# A nanobody against a Pseudomonas aeruginosa DUF3077 protein

The surface we are looking at has two parts: an extended strand near the target's N-terminus, and a helical face where small, nonpolar side chains are bordered by acidic ones. It belongs to a DUF3077 domain-containing protein from the Pseudomonas aeruginosa group. Every structure and binding effect here is a prediction, and nothing has been measured.

The target sequence is: MTMLSPVNLDADITRQRLEAAFIKLRHLMHDSSDQKRQQYHGMAQGVLIAMHAVMLLDDAVFDSRTAELASEL

The starting nanobody is: DVQLVESGGGLVQPGGSLRLSCAASGFTSSINLMGWFRQAPGKEREFIGAITIRRGIIWYAYSEKGRFTISRDNSKNTLYLQMNSLRPEDTAVYYCAAVTFNFKTNPISVYWGQGTLVTVSS

Structure prediction before any mutation:
């Protein structure tokens, strides 16, 4: 049985990495159509959800970015 | 500290169903996010889906369209993964993960369970 240790992440570095990932995925979505576009949309939305869950985005910013992303499909 | 224990794995026929459980214990009030991952032999660990604790937002990896369902029992700090229409390619060790955040000390911590094996054999 394999024991997995917890992973501790700096919140500021994590925010920077997640924001960079969101920007890249949103650009890939804009450059894609059909199934690929929906895939990139889902990944970008997942990044927003993760950031929100760990309090890197407040409710208002999360809701605004979610709506904006959906309008760009 | 948070401890996660997965259960419910086993051998199942293709087309079958299985429900996995992940029981969380310890400082569970600090958990912000819980999710499921899997790792098949020789492959990288793959995200399945997750749920946010405060708002209950659920999302899934695109590849899991409609076969897997995540749910949570708030009163028991237990996360579930309902898997339907299982295929041999679903054979993997399934892991539960939990994410905690303490804004006063500013770390994000990711906790993993030991995993539960699911074998789908024709």
């Amino acid at each position: 049985m394999t024991m997995l240790s917890p992973v501790n992440l700096d919140a500021d570095i994590t925010r920077q990495r997640l924001e960079a990932a969101f920007i890249k995925l949103r650009h890939l979505m804009h450059d894609s159509s059909d199934q690929k576009r929906q895939q990139y949309h889902g990944m970008a939305q997942g990044v927003l959800i993760a950031m929100h869950a760990v309090m890197l985005l407040d409710d208002a910013v999360f809701d605004s970015r979610t709506a904006e992303l959906a309008s760009e499909l | 500290d948070v401890q996660l224990v997965e259960s419910g794995g086993g051998l199942v026929q293709p087309g079958g169903s299985l429900r996995l459980s992940c029981a969380a214990s310890g400082f569970t009030s600090s958990i912000n996010l819980m999710g499921w991952f899997r790792q098949a032999p020789g492959k990288e660990r793959e995200f399945i889906g997750a749920i946010t604790i405060r708002r209950g937002i659920i999302w899934y990896a695109y590849s899991e369209k409609g076969r897997f369902t995540i749910s949570r029992d708030n009163s028991k700090n237990t996360l579930y993964l309902q898997m339907n229409s299982l295929r041999p390619e679903d054979t993997a060790v399934y892991y539960c993960a939990a994410v905690t955040f303490n804004f006063k000390t500013n770390p994000i911590s990711v906790y993993w369970g030991q995993g539960t094996l699911v074998t789908v054999s024709s």

Residues are numbered sequentially along each chain, without an antibody scheme. The binder's CDR3 runs alongside target residues V7 to A11, pairing backbone to backbone. CDR1 and CDR2 cover the helical face around target I49, A53 and D59, while the binder's framework residue Y62 reaches target Q35 and Q39. Each round mutates the running best nanobody and is compared with it.

Round 1. We begin in CDR3 with V110W, which gives a far poorer predicted binder. The valine makes a backbone hydrogen bond with target V7, whereas the tryptophan variant cannot be placed reliably on the target. The large ring may disturb the strand pairing, and we keep the starting design.

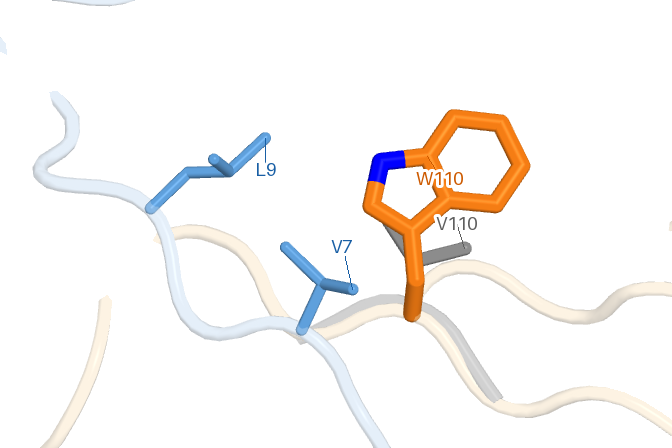
V110W is laid onto the earlier design's pose, with the old side chain gray, the new one orange, and target V7 and L9 blue. Dashes in these pictures mark polar contacts in a single prediction; the description keeps to bonds found in a majority of the models.

Round 2. With N106W, also in CDR3, predicted affinity decreases. The backbone hydrogen bond to target A11 gives way to packing against target L9, D10, A11, T14, V54 and L56, plus a hydrogen bond to the V54 backbone. All that new contact apparently fails to repay the cost of fitting a bulky residue here.

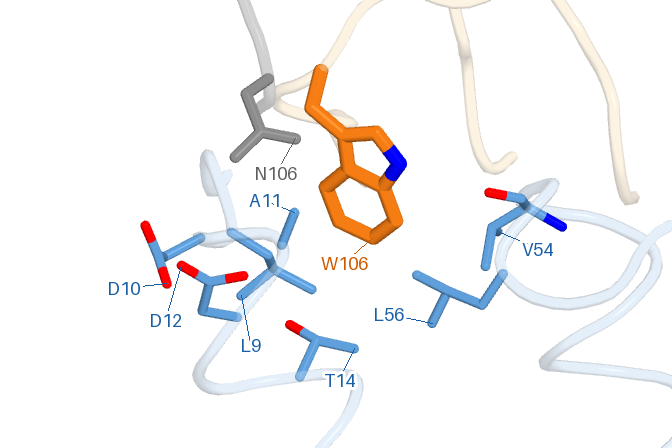
N106W is shown with target L9, D10, A11, T14, V54 and L56.

Round 3. T52A, in CDR2, leaves predicted binding about the same. Threonine rests against target A53, while alanine only grazes I49 and A53. That packing seems to contribute little, and with no gain we keep the threonine.

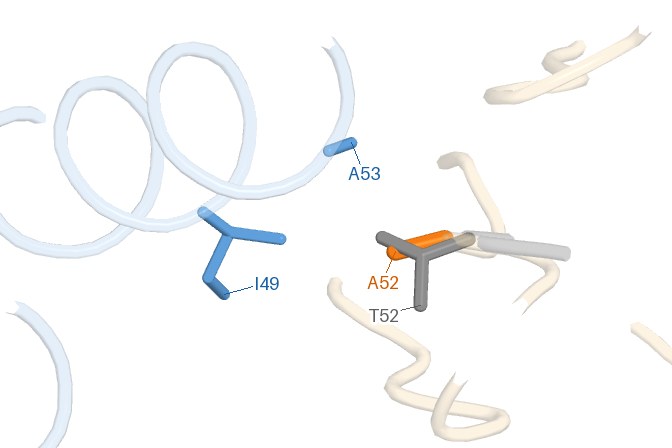
T52A appears beside target I49 and A53.

Round 4. Together, N32D in CDR1 and I57S in CDR2 are predicted to diminish binding greatly. Binder N32 normally hydrogen-bonds to the backbone of target A53, and I57 lies against target I49 and F62, but the variant yields no trustworthy complex. Aspartate lacks asparagine's hydrogen-bond donor and serine lacks isoleucine's nonpolar bulk, so either could be responsible.

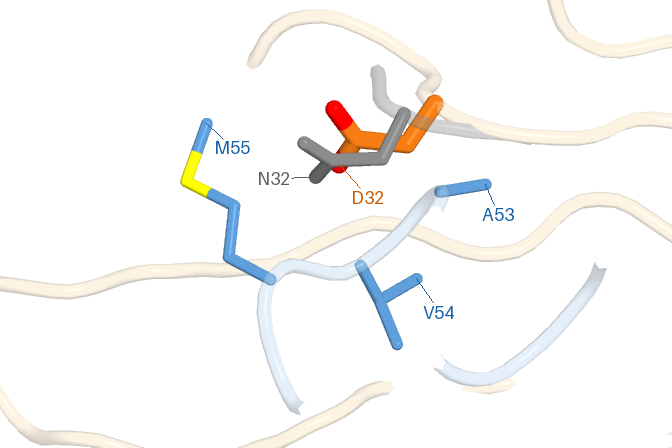
N32D is shown near target A53, V54 and M55.

Round 5. Back in CDR3, S109E is a poorer predicted binder. Serine hydrogen-bonds to target N8, whereas glutamate merely leans on it, and binder I108 also loses its packing on target A11. A short polar side chain seems to fit this stretch of strand better.

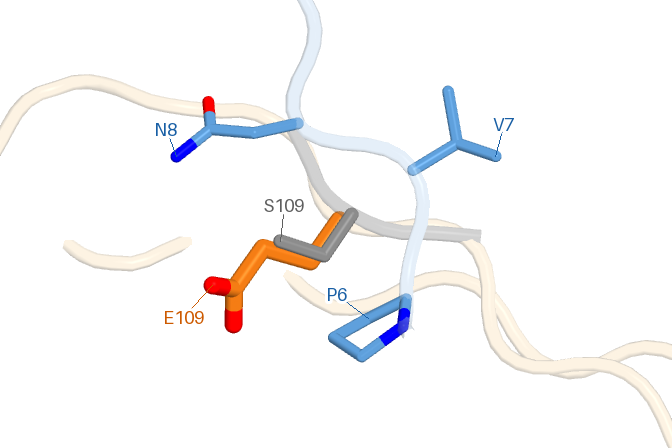
S109E lies alongside target P6, V7 and N8.

Round 6. F103K, in CDR3, is predicted to boost binding. The phenylalanine only brushes target M55, and the lysine makes no lasting contact, so the contacts do not explain the gain. Perhaps a polar residue suits a position so little covered by the target. This variant becomes the running best.

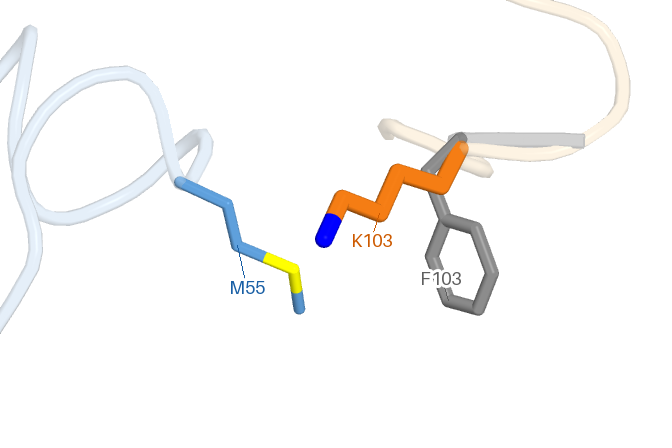
F103K is shown with target M55.

Round 7. With V99N, early in CDR3, predicted affinity decreases sharply. Both side chains make only glancing contact with target V54. Elsewhere, however, binder N32 loses its hydrogen bond to target A53, and binder I108 comes away from target L9. The valine may support the loops in a way that a polar amide cannot.

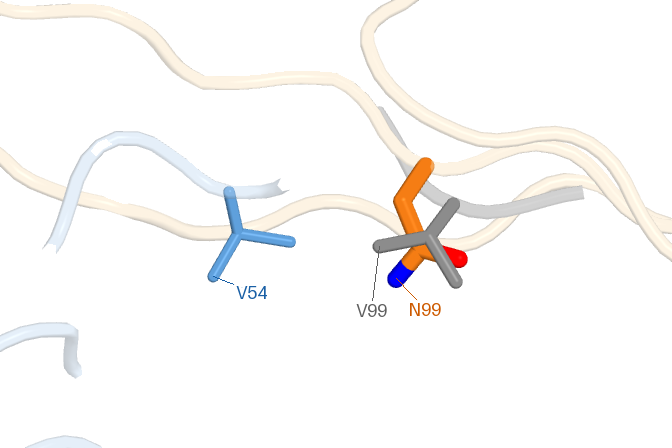
V99N appears next to target V54.

Round 8. Combining L33V in CDR1 with Y111R in CDR3 makes a much poorer predicted binder. The leucine sits on target A53 and the tyrosine on target P6, while the variant has no dependable binding position. Two nonpolar contacts are altered at once, so we cannot divide the blame.

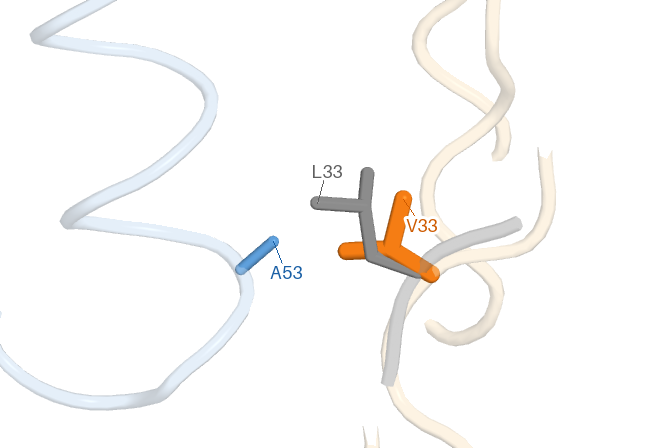
L33V is shown with target A53.

Round 9. N106G leaves predicted affinity essentially unchanged. In the running best, the asparagine no longer has its backbone hydrogen bond and only skims target L9 through D12. Glycine just grazes A11, so one marginal contact replaces another, and we do not carry it forward from this round.

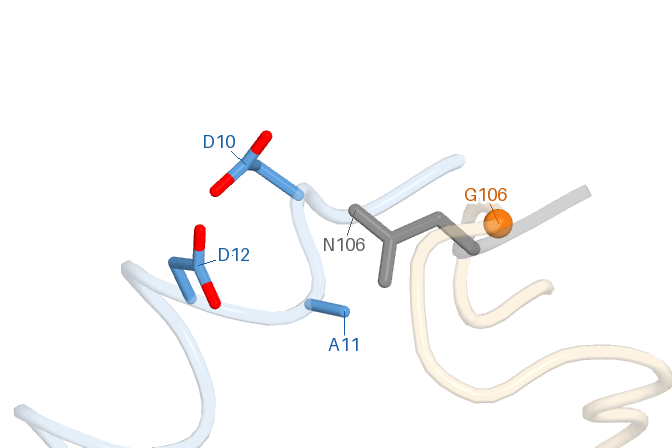
N106G appears near target D10, A11 and D12.

Round 10. The CDR3 pair N106L and I108Y is predicted to diminish binding severely. Leucine 106, like the asparagine, hardly meets the target. Tyrosine 108 keeps the backbone bond to target L9 and packing on L9 and T14, but loses isoleucine's contacts with A11 and V54. The ring may fit this nonpolar patch badly, though neither mutation is tested alone.

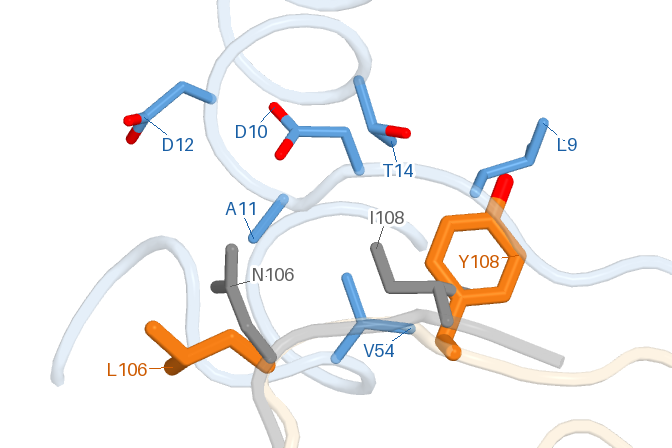
I108Y and N106L are shown with target L9 through D12, T14 and V54.

Round 11. With Y111T, predicted affinity decreases. Tyrosine lies against target P6, which the shorter threonine scarcely reaches. Aromatic rings stack well on proline, and losing that contact probably accounts for the drop.

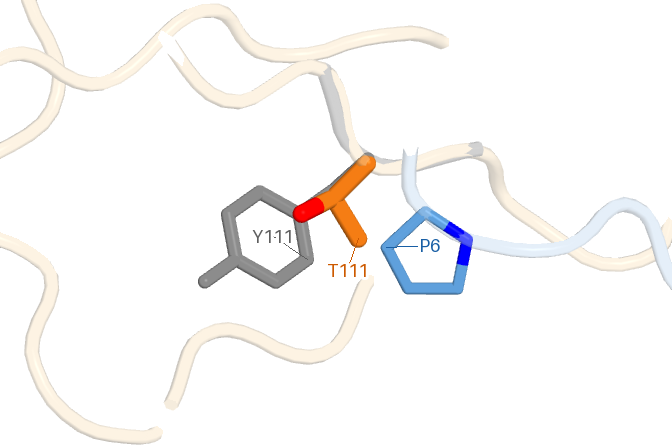
Y111T is shown beside target P6.

Round 12. N106G together with P107T gives a better predicted binder. Glycine 106 restores the backbone hydrogen bond to target A11, and threonine 107 settles against target N8, where proline only brushed L9. Since N106G alone changed little, P107T appears to matter, by itself or with the glycine, perhaps by freeing the backbone to pair. Both join F103K in the running best.

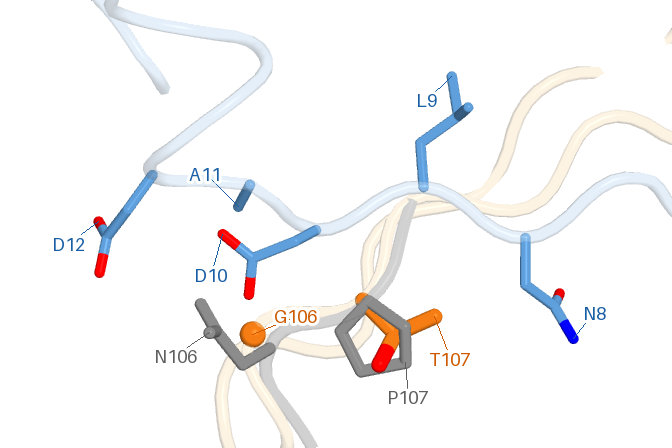
N106G and P107T run alongside target N8 through D12.

Round 13. With F101A, in CDR3, predicted affinity increases. Phenylalanine touches target A11, V54 and M55, while alanine keeps only V54. Lost contacts do not explain a gain, but removing the ring may let the loop settle more comfortably. We carry F101A forward.

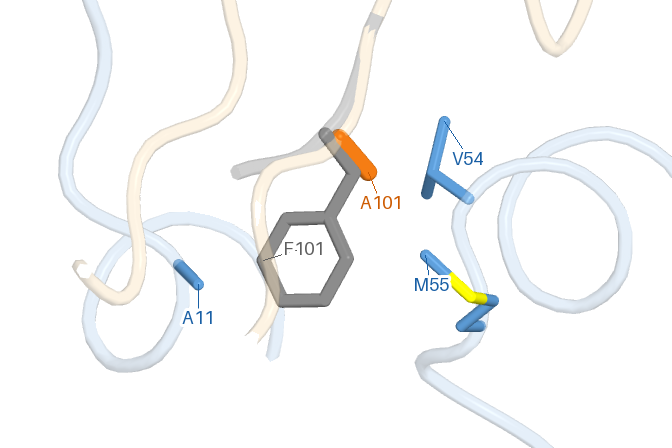
F101A is shown with target A11, V54 and M55.

Round 14. V110I is about as good a predicted binder as the running best. Both residues make the backbone hydrogen bond to target V7, and both are beta-branched, a shape that suits strands. The valine stays.

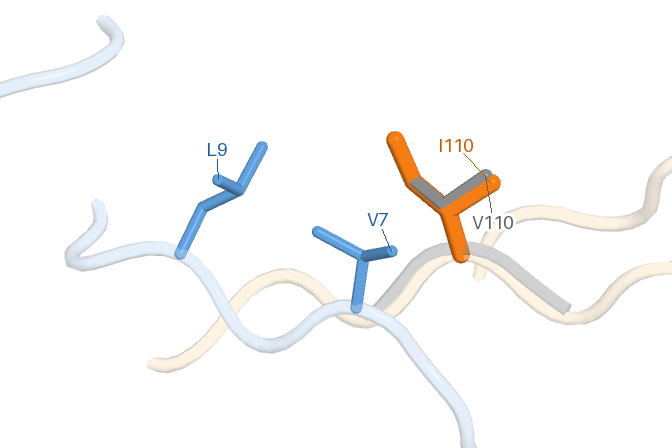
V110I appears beside target V7 and L9.

Round 15. V110W, now on the updated running best, is predicted to diminish binding. This time the modelled complex holds, keeping the bond to target V7 and adding packing on L9. Those contacts do not explain the loss, but in both backgrounds tryptophan fares worse than valine.

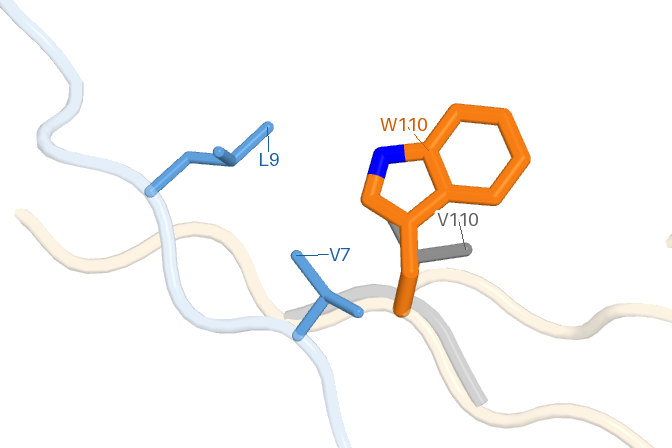
V110W is shown with target V7 and L9.

Round 16. R55Y in CDR2 with S109Q in CDR3 gives a poorer predicted binder. Glutamine preserves the hydrogen bond to target N8. Tyrosine still touches target H52 but gives up arginine's contact with F62 and its salt bridges to D59 and D63. Binder R54 also lets go of target H52 and D59, and binder I57 of target F62. This points toward R55Y, although the pair does not isolate it.

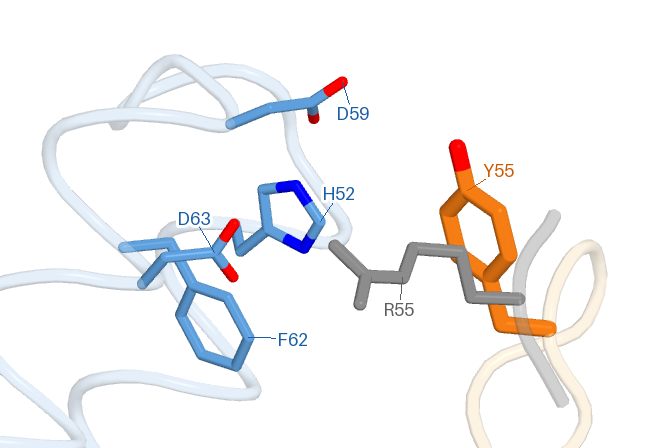
R55Y is shown among target H52, D59, F62 and D63.

Round 17. Predicted affinity decreases with G106V. Valine retains the backbone bond to target A11 and adds packing there, so no lost contact accounts for the result. Glycine may let this loop adopt its paired shape with less strain.

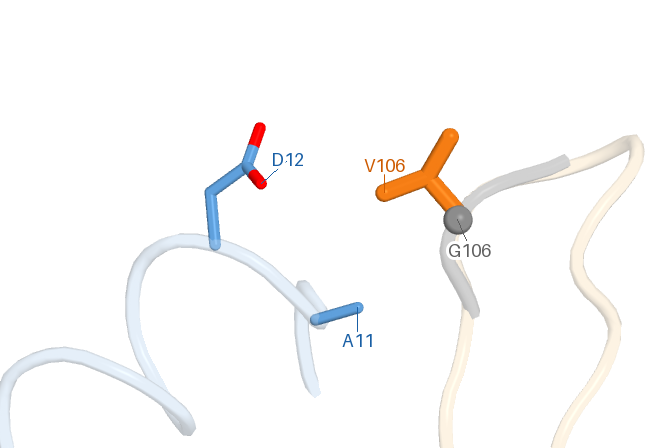
G106V appears near target A11 and D12.

Round 18. R54G, in CDR2, makes little difference to predicted binding. The hydrogen bond to target H52 and the salt bridge to D59 disappear, while binder L33 gains contact with target A50. Binder R55 also engages D59, which may make R54 dispensable. The running best is unchanged.

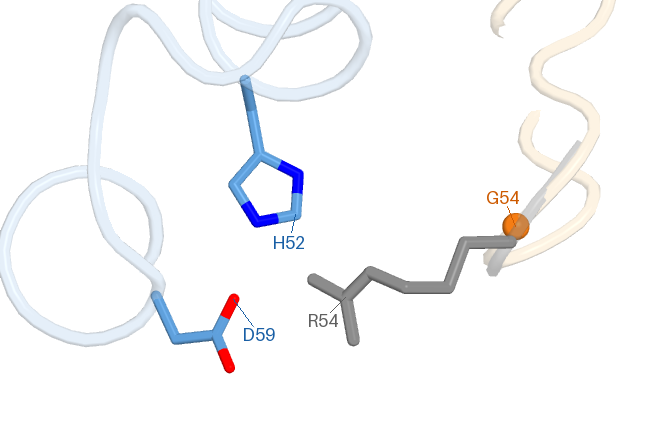
R54G is shown with target H52 and D59.

Round 19. T52R with Y111P is predicted to diminish binding drastically. The original residues rest on target A53 and P6, respectively, and the variant cannot be positioned with confidence. Arginine may crowd the helical face, and proline removes the aromatic ring and may distort the backbone, but we cannot separate their effects.

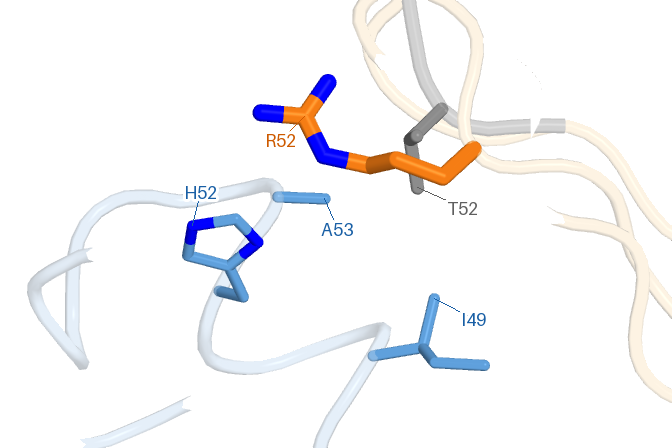
T52R appears with target I49, H52 and A53.

The overall best is the design from round 13, carrying F101A, F103K, N106G and P107T. It is a far better predicted binder than the start, and its interface is modelled with confidence.

Its sequence is: DVQLVESGGGLVQPGGSLRLSCAASGFTSSINLMGWFRQAPGKEREFIGAITIRRGIIWYAYSEKGRFTISRDNSKNTLYLQMNSLRPEDTAVYYCAAVTANKKTGTISVYWGQGTLVTVSS

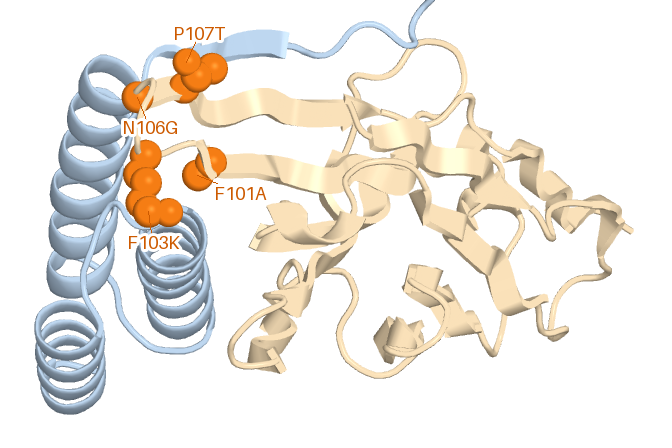
The whole final complex shows the target in pale blue and the binder in pale orange, with side chains that differ from the start as orange spheres.

So what does this target want? Along its strand, the predictions favor backbone pairing from binder positions 106, 108 and 110 to target A11, L9 and V7. They prefer glycine at 106 together with threonine at 107, serine at 109, valine or isoleucine at 110, and tyrosine at 111, with isoleucine retained at 108. Nearby, they favor nonpolar valine at 99, small alanine at 101, and lysine over phenylalanine at 103.

On the helical face, the favored design keeps a hydrogen-bond donor at binder 32, nonpolar packing from L33, I57 and W59, the framework's Y62, and a positive R55 facing target D59 and D63, though none of these is tested singly. Binder positions 52 and 54 tolerate smaller residues. The predictions argue against tryptophan at 106 or 110, valine at 106, asparagine at 99, glutamate at 109 and losing the ring at 111. On this surface, extra contact alone does not make a better predicted binder.